# Mutating a nanobody against a DUF1573 domain-containing protein

The target is a DUF1573 domain-containing protein from Bacteroides heparinolyticus.

Target sequence: VVAIGNPIHNPMVKELYLKIIRGEEVRGEDKTKVVKTKLDIDHTSVSLGSFDWKEEQKATFVLKNIGDKLLVIEGVSTSCGCTTVTYSKEPVQPDKEIVLEVSYKAEHPEHFNKTITVYCNAETSPLVLQINGDAK

Starting nanobody, numbered sequentially rather than by an antibody scheme: QVQLQESGGGLVQPGGSLRLSCAASGFTFSIIDMRWYRQAPGEEREFVAFINVGNGNTNYADSVKGRFTISRDNGKNTLYLQMNSLKPEDTAVYFCVAIDNNLGLSWGQGTQVTVSS

Co-folded model of the target and the binder:
């Protein structure tokens, strides 16, 4: 059961909260008016090592909601189209985890460091994640 | 559906070594990576290392780099963590974790490692 529960007495906080629940894009300025939770992440950088540039690679990041409010991933942006991110759109209950899967497909051989920026209703937002490696 | 069982923990003196094993069974989905986490008393669980099942690529927490080695036996569905140069700070319950291609996490029961003089 998804709990949307909290006493949202501030109209701006309630409106933004509903946007988050619906998966609508939330701009950075709106997060200062938003109910926030706390996020724990086990690591923010993944090395993909050396690999054939023609081969798609995958990495995972695990985020945990360690606060007392729902955690909502508001959006994710990547530093290039070679990177796509997959994750559940469901709000994350307190004390629960969510996995972000990052797929990387190089367009040519390269040494790379790509960023993934995660926008969410946590104090650490925007969260910057990195993947790096040597696509040969 | 993935079932994970850790073994190999115990009491060891500082500077010593242990090798943890994690037997995996019950796969319903493809596994993207397998990981070790640990939890010291009173602390949140902490990432230790992972290995990508497809290409064998490994990543480690800074606190264990150069001392721990994660590996996997391709034919036996067994994950390993070789822990060398152990320190009292490594004392924790160590958990095996698998992440499948539906992004589900499966956790083992944990094995205790105690590093004490």
């Amino acid at each position: 059961v998804v709990a949307i529960g909290n006493p949202i007495h501030n109209p701006m906080v309630k409106e933004l909260y509903l946007k988050i629940i619906r998966g609508e894009e939330v701009r950075g300025e709106d997060k200062t008016k938003v109910v926030k939770t706390k996020l724990d992440i086990d690591h923010t950088s993944v090395s993909l090592g050396s690999f054939d540039w023609k081969e798609e690679q995958k990495a995972t990041f695990v985020l945990k909601n360690i606060g007392d409010k729902l955690l909502v991933i508001e959006g994710v942006s990547t530093s290039c189209g070679c990177t796509t991110v997959t994750y559940s759109k469901e709000p994350v209950q307190p004390d629960k985890e969510i996995v972000l899967e990052v797929s990387y497909k190089a367009e040519h051989p390269e040494h790379f460091n790509k960023t993934i920026t995660v926008y969410c209703n946590a104090e650490t937002s925007p969260l910057v994640l990195q993947i790096n490696g040597d696509a040969k | 559906q993935v079932q994970l069982q850790e073994s190999g923990g115990g009491l060891v003196q500082p500077g010593g070594s242990l090798r943890l094993s994690c037997a995996a069974s019950g796969f319903t989905f493809s596994i993207i990576d397998m990981r070790w986490y640990r939890q010291a008393p009173g602390e949140e669980r902490e990432f230790v290392a992972f290995i990508n099942v497809g290409n064998g690529n490994t990543n480690y927490a800074d606190s264990v780099k150069g001392r721990f080695t994660i590996s996997r036996d391709n034919g036996k569905n067994t994950l390993y963590l070789q822990m060398n140069s152990l320190k009292p700070e490594d004392t924790a319950v160590y958990f095996c974790v698998a992440i499948d291609n539906n992004l589900g996490l499966s956790w083992g029961q944990g094995t205790q490692v105690t590093v004490s003089s």

The structures and outcomes described here are computed predictions, plausible but untested by experiment.

Design 1. Carrying F50K, L103Y and L105G, the binder is predicted to bind far more weakly than its parent, the starting nanobody. In the parent, F50 in CDR2 rests against target H43 and V46, while the CDR3 leucines meet target V99. The variant has no reliable placement. Putting a charge into one packing site and stripping a side chain from another could both hurt, but the mutations cannot be judged separately.

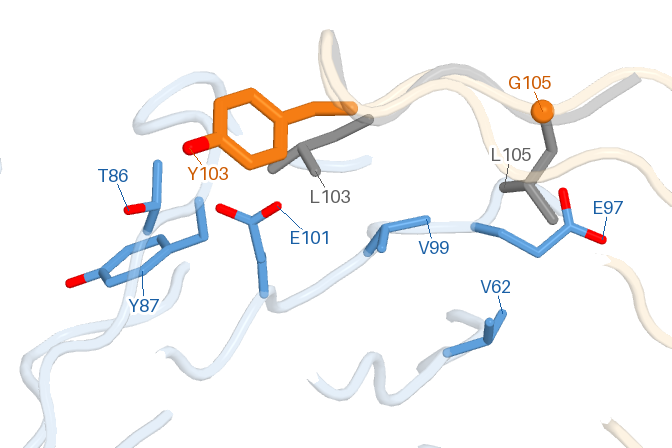
L103Y and L105G are overlaid on the parent's pose near target T86, V99 and E101, with old side chains gray, new ones orange and target residues blue. Here and below, any dashes link polar atoms that lie close in one sampled model; the description keeps to bonds found in a majority of the models.

Design 2. The way I see it, N52Y with I99N is a large loss for predicted binding. Binder N52 in CDR2 hydrogen-bonds to the backbone of target K58, and I99 in CDR3 lies against target T60 and V99. No convincing complex emerges after the change, perhaps because tyrosine is too long to reproduce asparagine's close backbone contact.

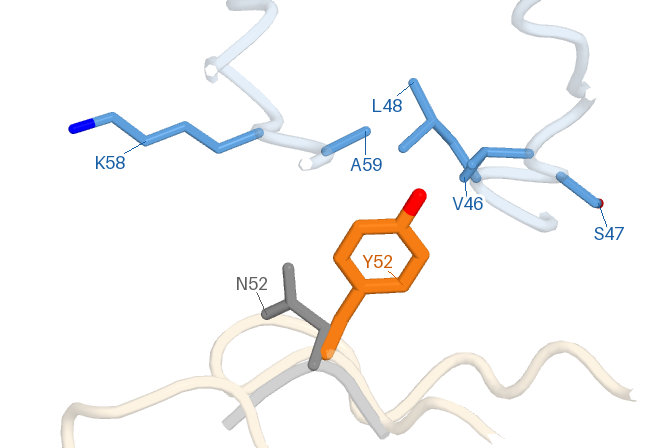
N52Y is overlaid on the parent's pose beside target L48, K58 and A59.

Design 3. Introduce R35K, N52K and N59Y, and what you get is a steep decline in modelled binding. Binder R35 in CDR1 forms a salt bridge with target D42 and hydrogen-bonds to T60, while the CDR2 asparagines bond to the target backbone at K58 and S47. The new contacts are uncertain. Lysine keeps arginine's charge but lacks its branched head, which may be needed to bridge these partners.

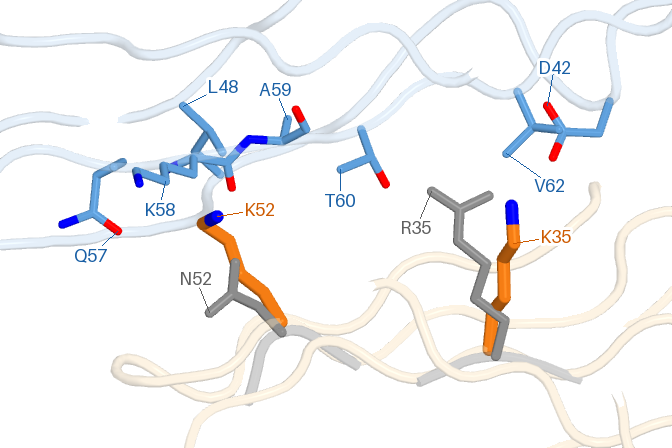
R35K and N52K are overlaid on the parent's pose near target D42, K58 and T60.

Design 4. With N59A and I99F, the binder forms a much weaker predicted interaction than the parent. Alanine cannot make binder N59's side-chain bond to the backbone of target S47, and phenylalanine may crowd target T60 and V99. Without a dependable pose, either explanation remains an inference.

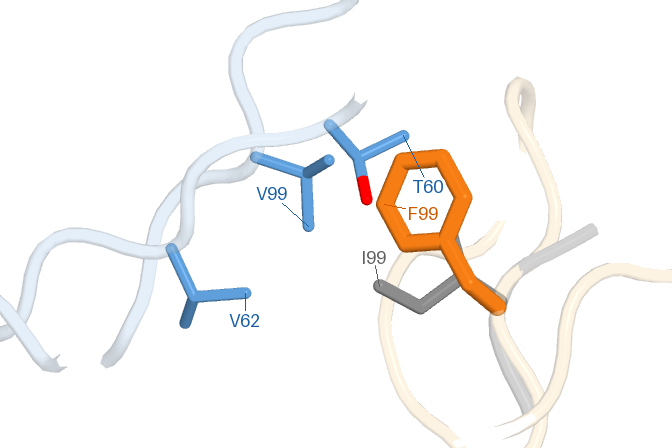
I99F is overlaid on the parent's pose beside target T60, V62 and V99.

Design 5. As I read it, I99S is a gain for predicted binding. Serine only grazes target T60 and V99, where isoleucine packed. Binder D33 now packs against target T60 and bonds to its backbone, and binder R35 reaches target V62, although binder I32 loses its packing and Y37 its bond to target D42. The smaller residue probably lets its neighbours settle closer to the target strand. This design becomes the parent.

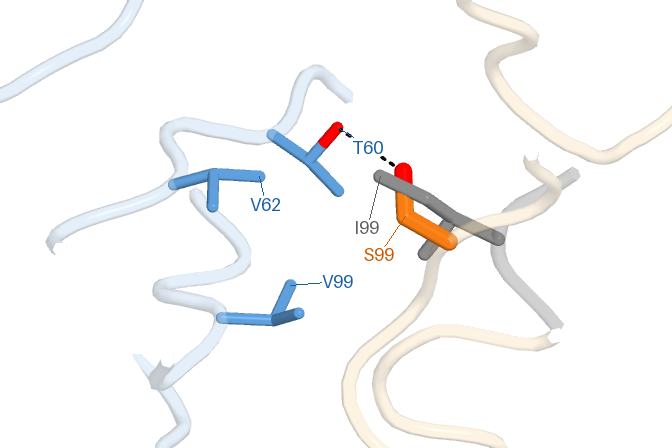
I99S is shown with target T60, V62 and V99.

Design 6. Introduce F50Y and L103G, and you get an improvement in computed binding. Tyrosine preserves the ring packing against target H43 and V46. Binder L103 has no lasting contact in this parent, so glycine, which just brushes target V99, sacrifices little. Meanwhile, binder I32 gains packing against target K58, A59 and T60. Neither mutation can be credited alone, and both carry forward.

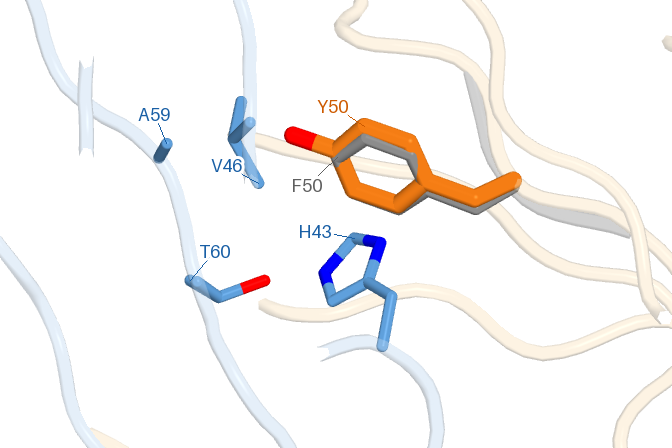
F50Y is shown with target H43, V46, A59 and T60.

Design 7. Carrying N57A, the binder is expected to hold the target far more weakly than the parent does. This CDR2 position loses its hydrogen bond to the backbone of target S47, and binder I32 loses its packing. New contacts, from binder N59 to target H43 and between the backbones of binder G103 and target V99, apparently fail to compensate.

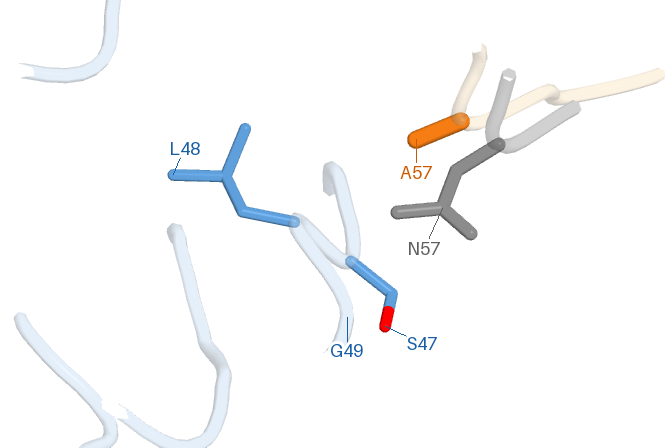
N57A is shown with target S47, L48 and G49.

Design 8. To my eye, D33F with N52W is a heavy loss for modelled binding. Binder D33 in CDR1 bonds to the side chain and backbone of target T60, and binder N52 to the backbone of target K58. The variant cannot be placed with confidence. Bulky rings seem poorly suited to sites where short polar groups approach a strand so closely.

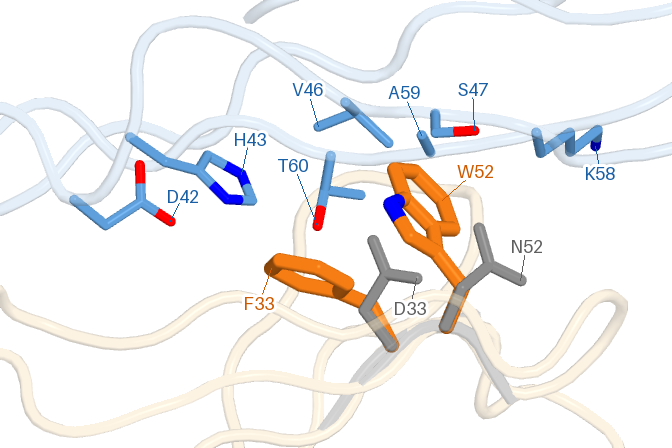
D33F and N52W are overlaid on the parent's pose near target K58, A59 and T60.

Design 9. Introduce L105E, and the result is a sharp drop in predicted binding. The parent's leucine sits against target V62, E97 and V99, whereas the variant finds no trustworthy pose. Glutamate would put a negative charge beside nonpolar valines and another acid, so lost hydrophobic packing and repulsion are likely causes.

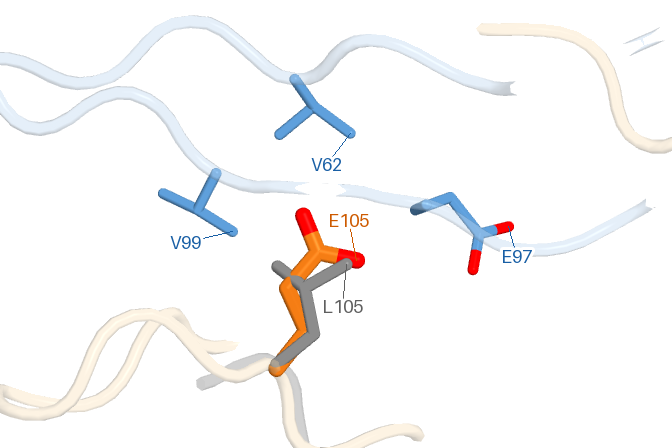
L105E is overlaid on the parent's pose beside target V62, E97 and V99.

Design 10. With N101R and L105Y, the binder's computed interaction is far weaker than the parent's. Binder N101 in CDR3 only skims target K58 and E101, and the new arrangement is unresolved. Tyrosine may fit leucine's patch around target V62 poorly even without a charge, though the arginine could also be responsible.

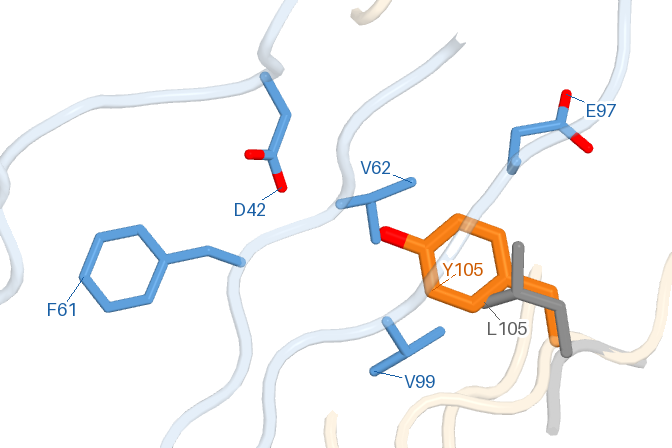
L105Y is overlaid on the parent's pose near target V62, E97 and V99.

Design 11. The way I see it, combining N55I, N57Y and G104W is a major loss for predicted binding. The parent's CDR2 asparagines bond to the target backbone at L48 and S47, while binder G104 in CDR3 hardly reaches target V99. No clear pose survives. Lost backbone bonds, or added bulk and stiffness in CDR3, could explain this.

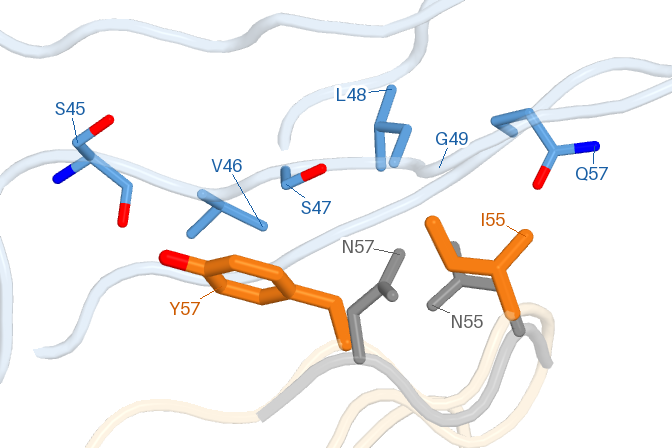
N55I and N57Y are overlaid on the parent's pose near target S47, L48 and Q57.

Design 12. Introduce D33Y alone, and you get a large decline in expected binding. The aspartate that bonds to target T60 is gone, and the binder has no well-defined position. This isolates position 33 and suggests that a large ring cannot stand in for its compact hydrogen-bond acceptor.

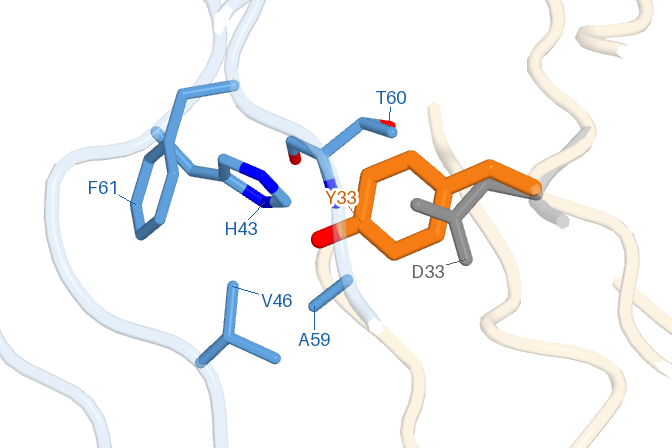
D33Y is overlaid on the parent's pose beside target A59, T60 and F61.

Design 13. Carrying F29S, N55T and N57A, the binder forms a stronger predicted interaction than the parent. Binder T55 keeps the backbone bond to target L48 and extends its packing to target F51 and Q57. Binder A57 gives up the bond to target S47 but packs against L48, while position 29 in CDR1 makes no steady contact before or after. Binder R35 trades its contacts with target D42 and V62 for a bond to H43. In the framework, R45 packs against target K64, while binder E44 loses its salt bridge to that lysine and approaches the like-charged target D40. Since N57A alone is harmful, its effect depends on its companions, and threonine's methyl group may help form a small nonpolar patch with it. All three mutations enter the parent.

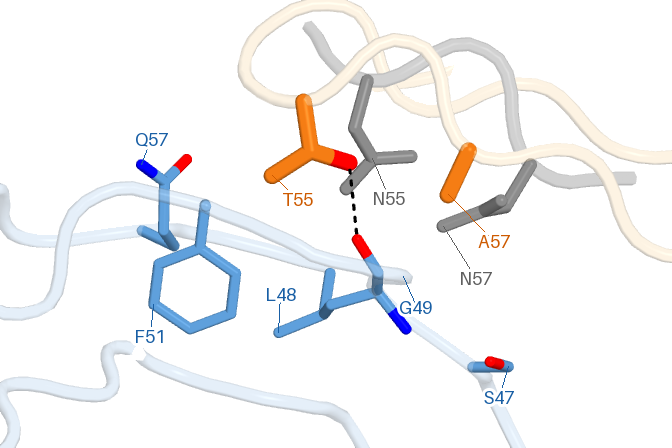
N55T and N57A are shown with target S47, L48, F51 and Q57.

Design 14. As I read it, R35S with N52S and G103R is a severe loss for computed binding. The binder moves to a different pose, with S35 against target I21, R103 against target G5 and P7, and S52 lacking a steady partner. Losing the bonds to target H43, K58 and T60 plausibly releases the original site, though the added arginine may contribute.

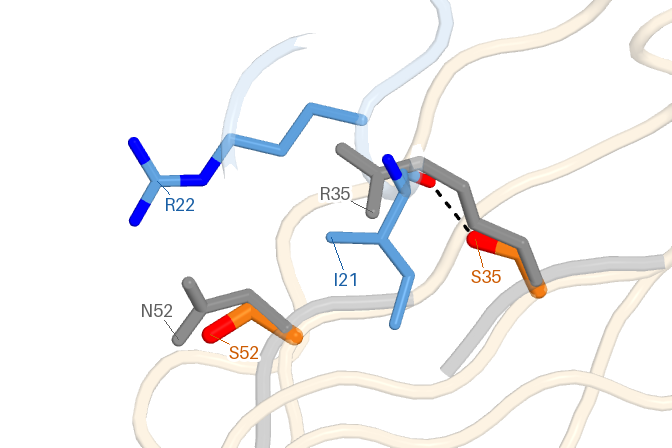
R35S and N52S are shown near target I21 and R22, with the parent overlaid on the variant's pose.

Design 15. Introduce D33Q, and what you get is a steep fall in predicted binding. Glutamine still bonds to the side chain and backbone of target T60, and its packing shifts to A59. Binder Y50 gains a bond to the backbone of target S47, but binder R35, F47 and N52 lose, respectively, a bond to target H43, a bond to D42 and packing against L48. The longer, neutral side chain may disturb its neighbours, though the contacts do not fully explain so large a loss.

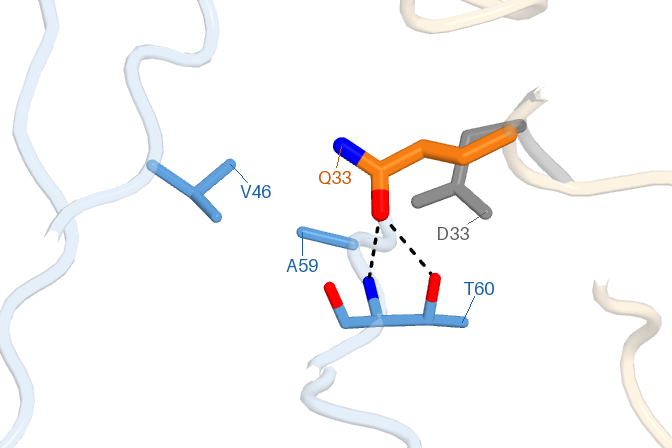
D33Q is shown with target V46, A59 and T60.

The best design overall is design 13, carrying F29S, F50Y, N55T, N57A, I99S and L103G. Its interface is confidently modelled, and its predicted binding is far better than the starting nanobody's.

Final sequence: QVQLQESGGGLVQPGGSLRLSCAASGFTSSIIDMRWYRQAPGEEREFVAYINVGTGATNYADSVKGRFTISRDNGKNTLYLQMNSLKPEDTAVYFCVASDNNGGLSWGQGTQVTVSS

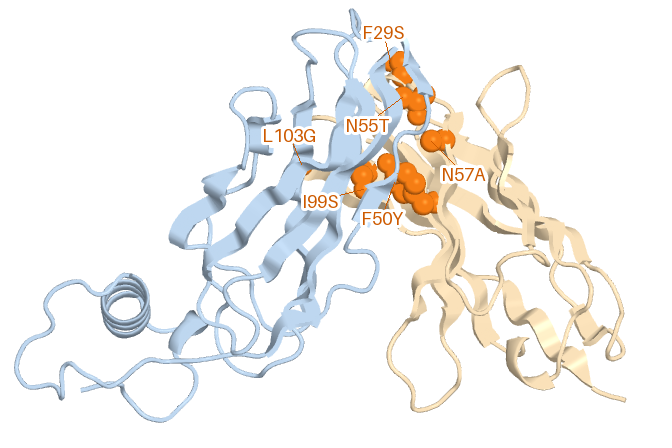
The final complex shows the target in pale blue and the binder in pale orange, with side chains that differ from the start as orange spheres.

The predictions favor a polar network along the target strand from K58 to T60: binder D33, R35 and N52, with a small serine at 99 and I32 packing alongside. Around it, they favor aromatic rings at binder 47 and 50 against target H43, N59 bonding to the backbone of target S47, and leucine at 105 over target V62 and V99. Compact binder T55 and A57 suit target L48, though they are supported only together and alongside S29.

They disfavor tyrosine or glutamine at binder 33, glutamate at 105, and N57A on its own. Combinations that replace binder R35 or N52, or put bulky rings at 57, 59, 99 or 105, also fare poorly, although the blame there cannot be assigned to any one mutation.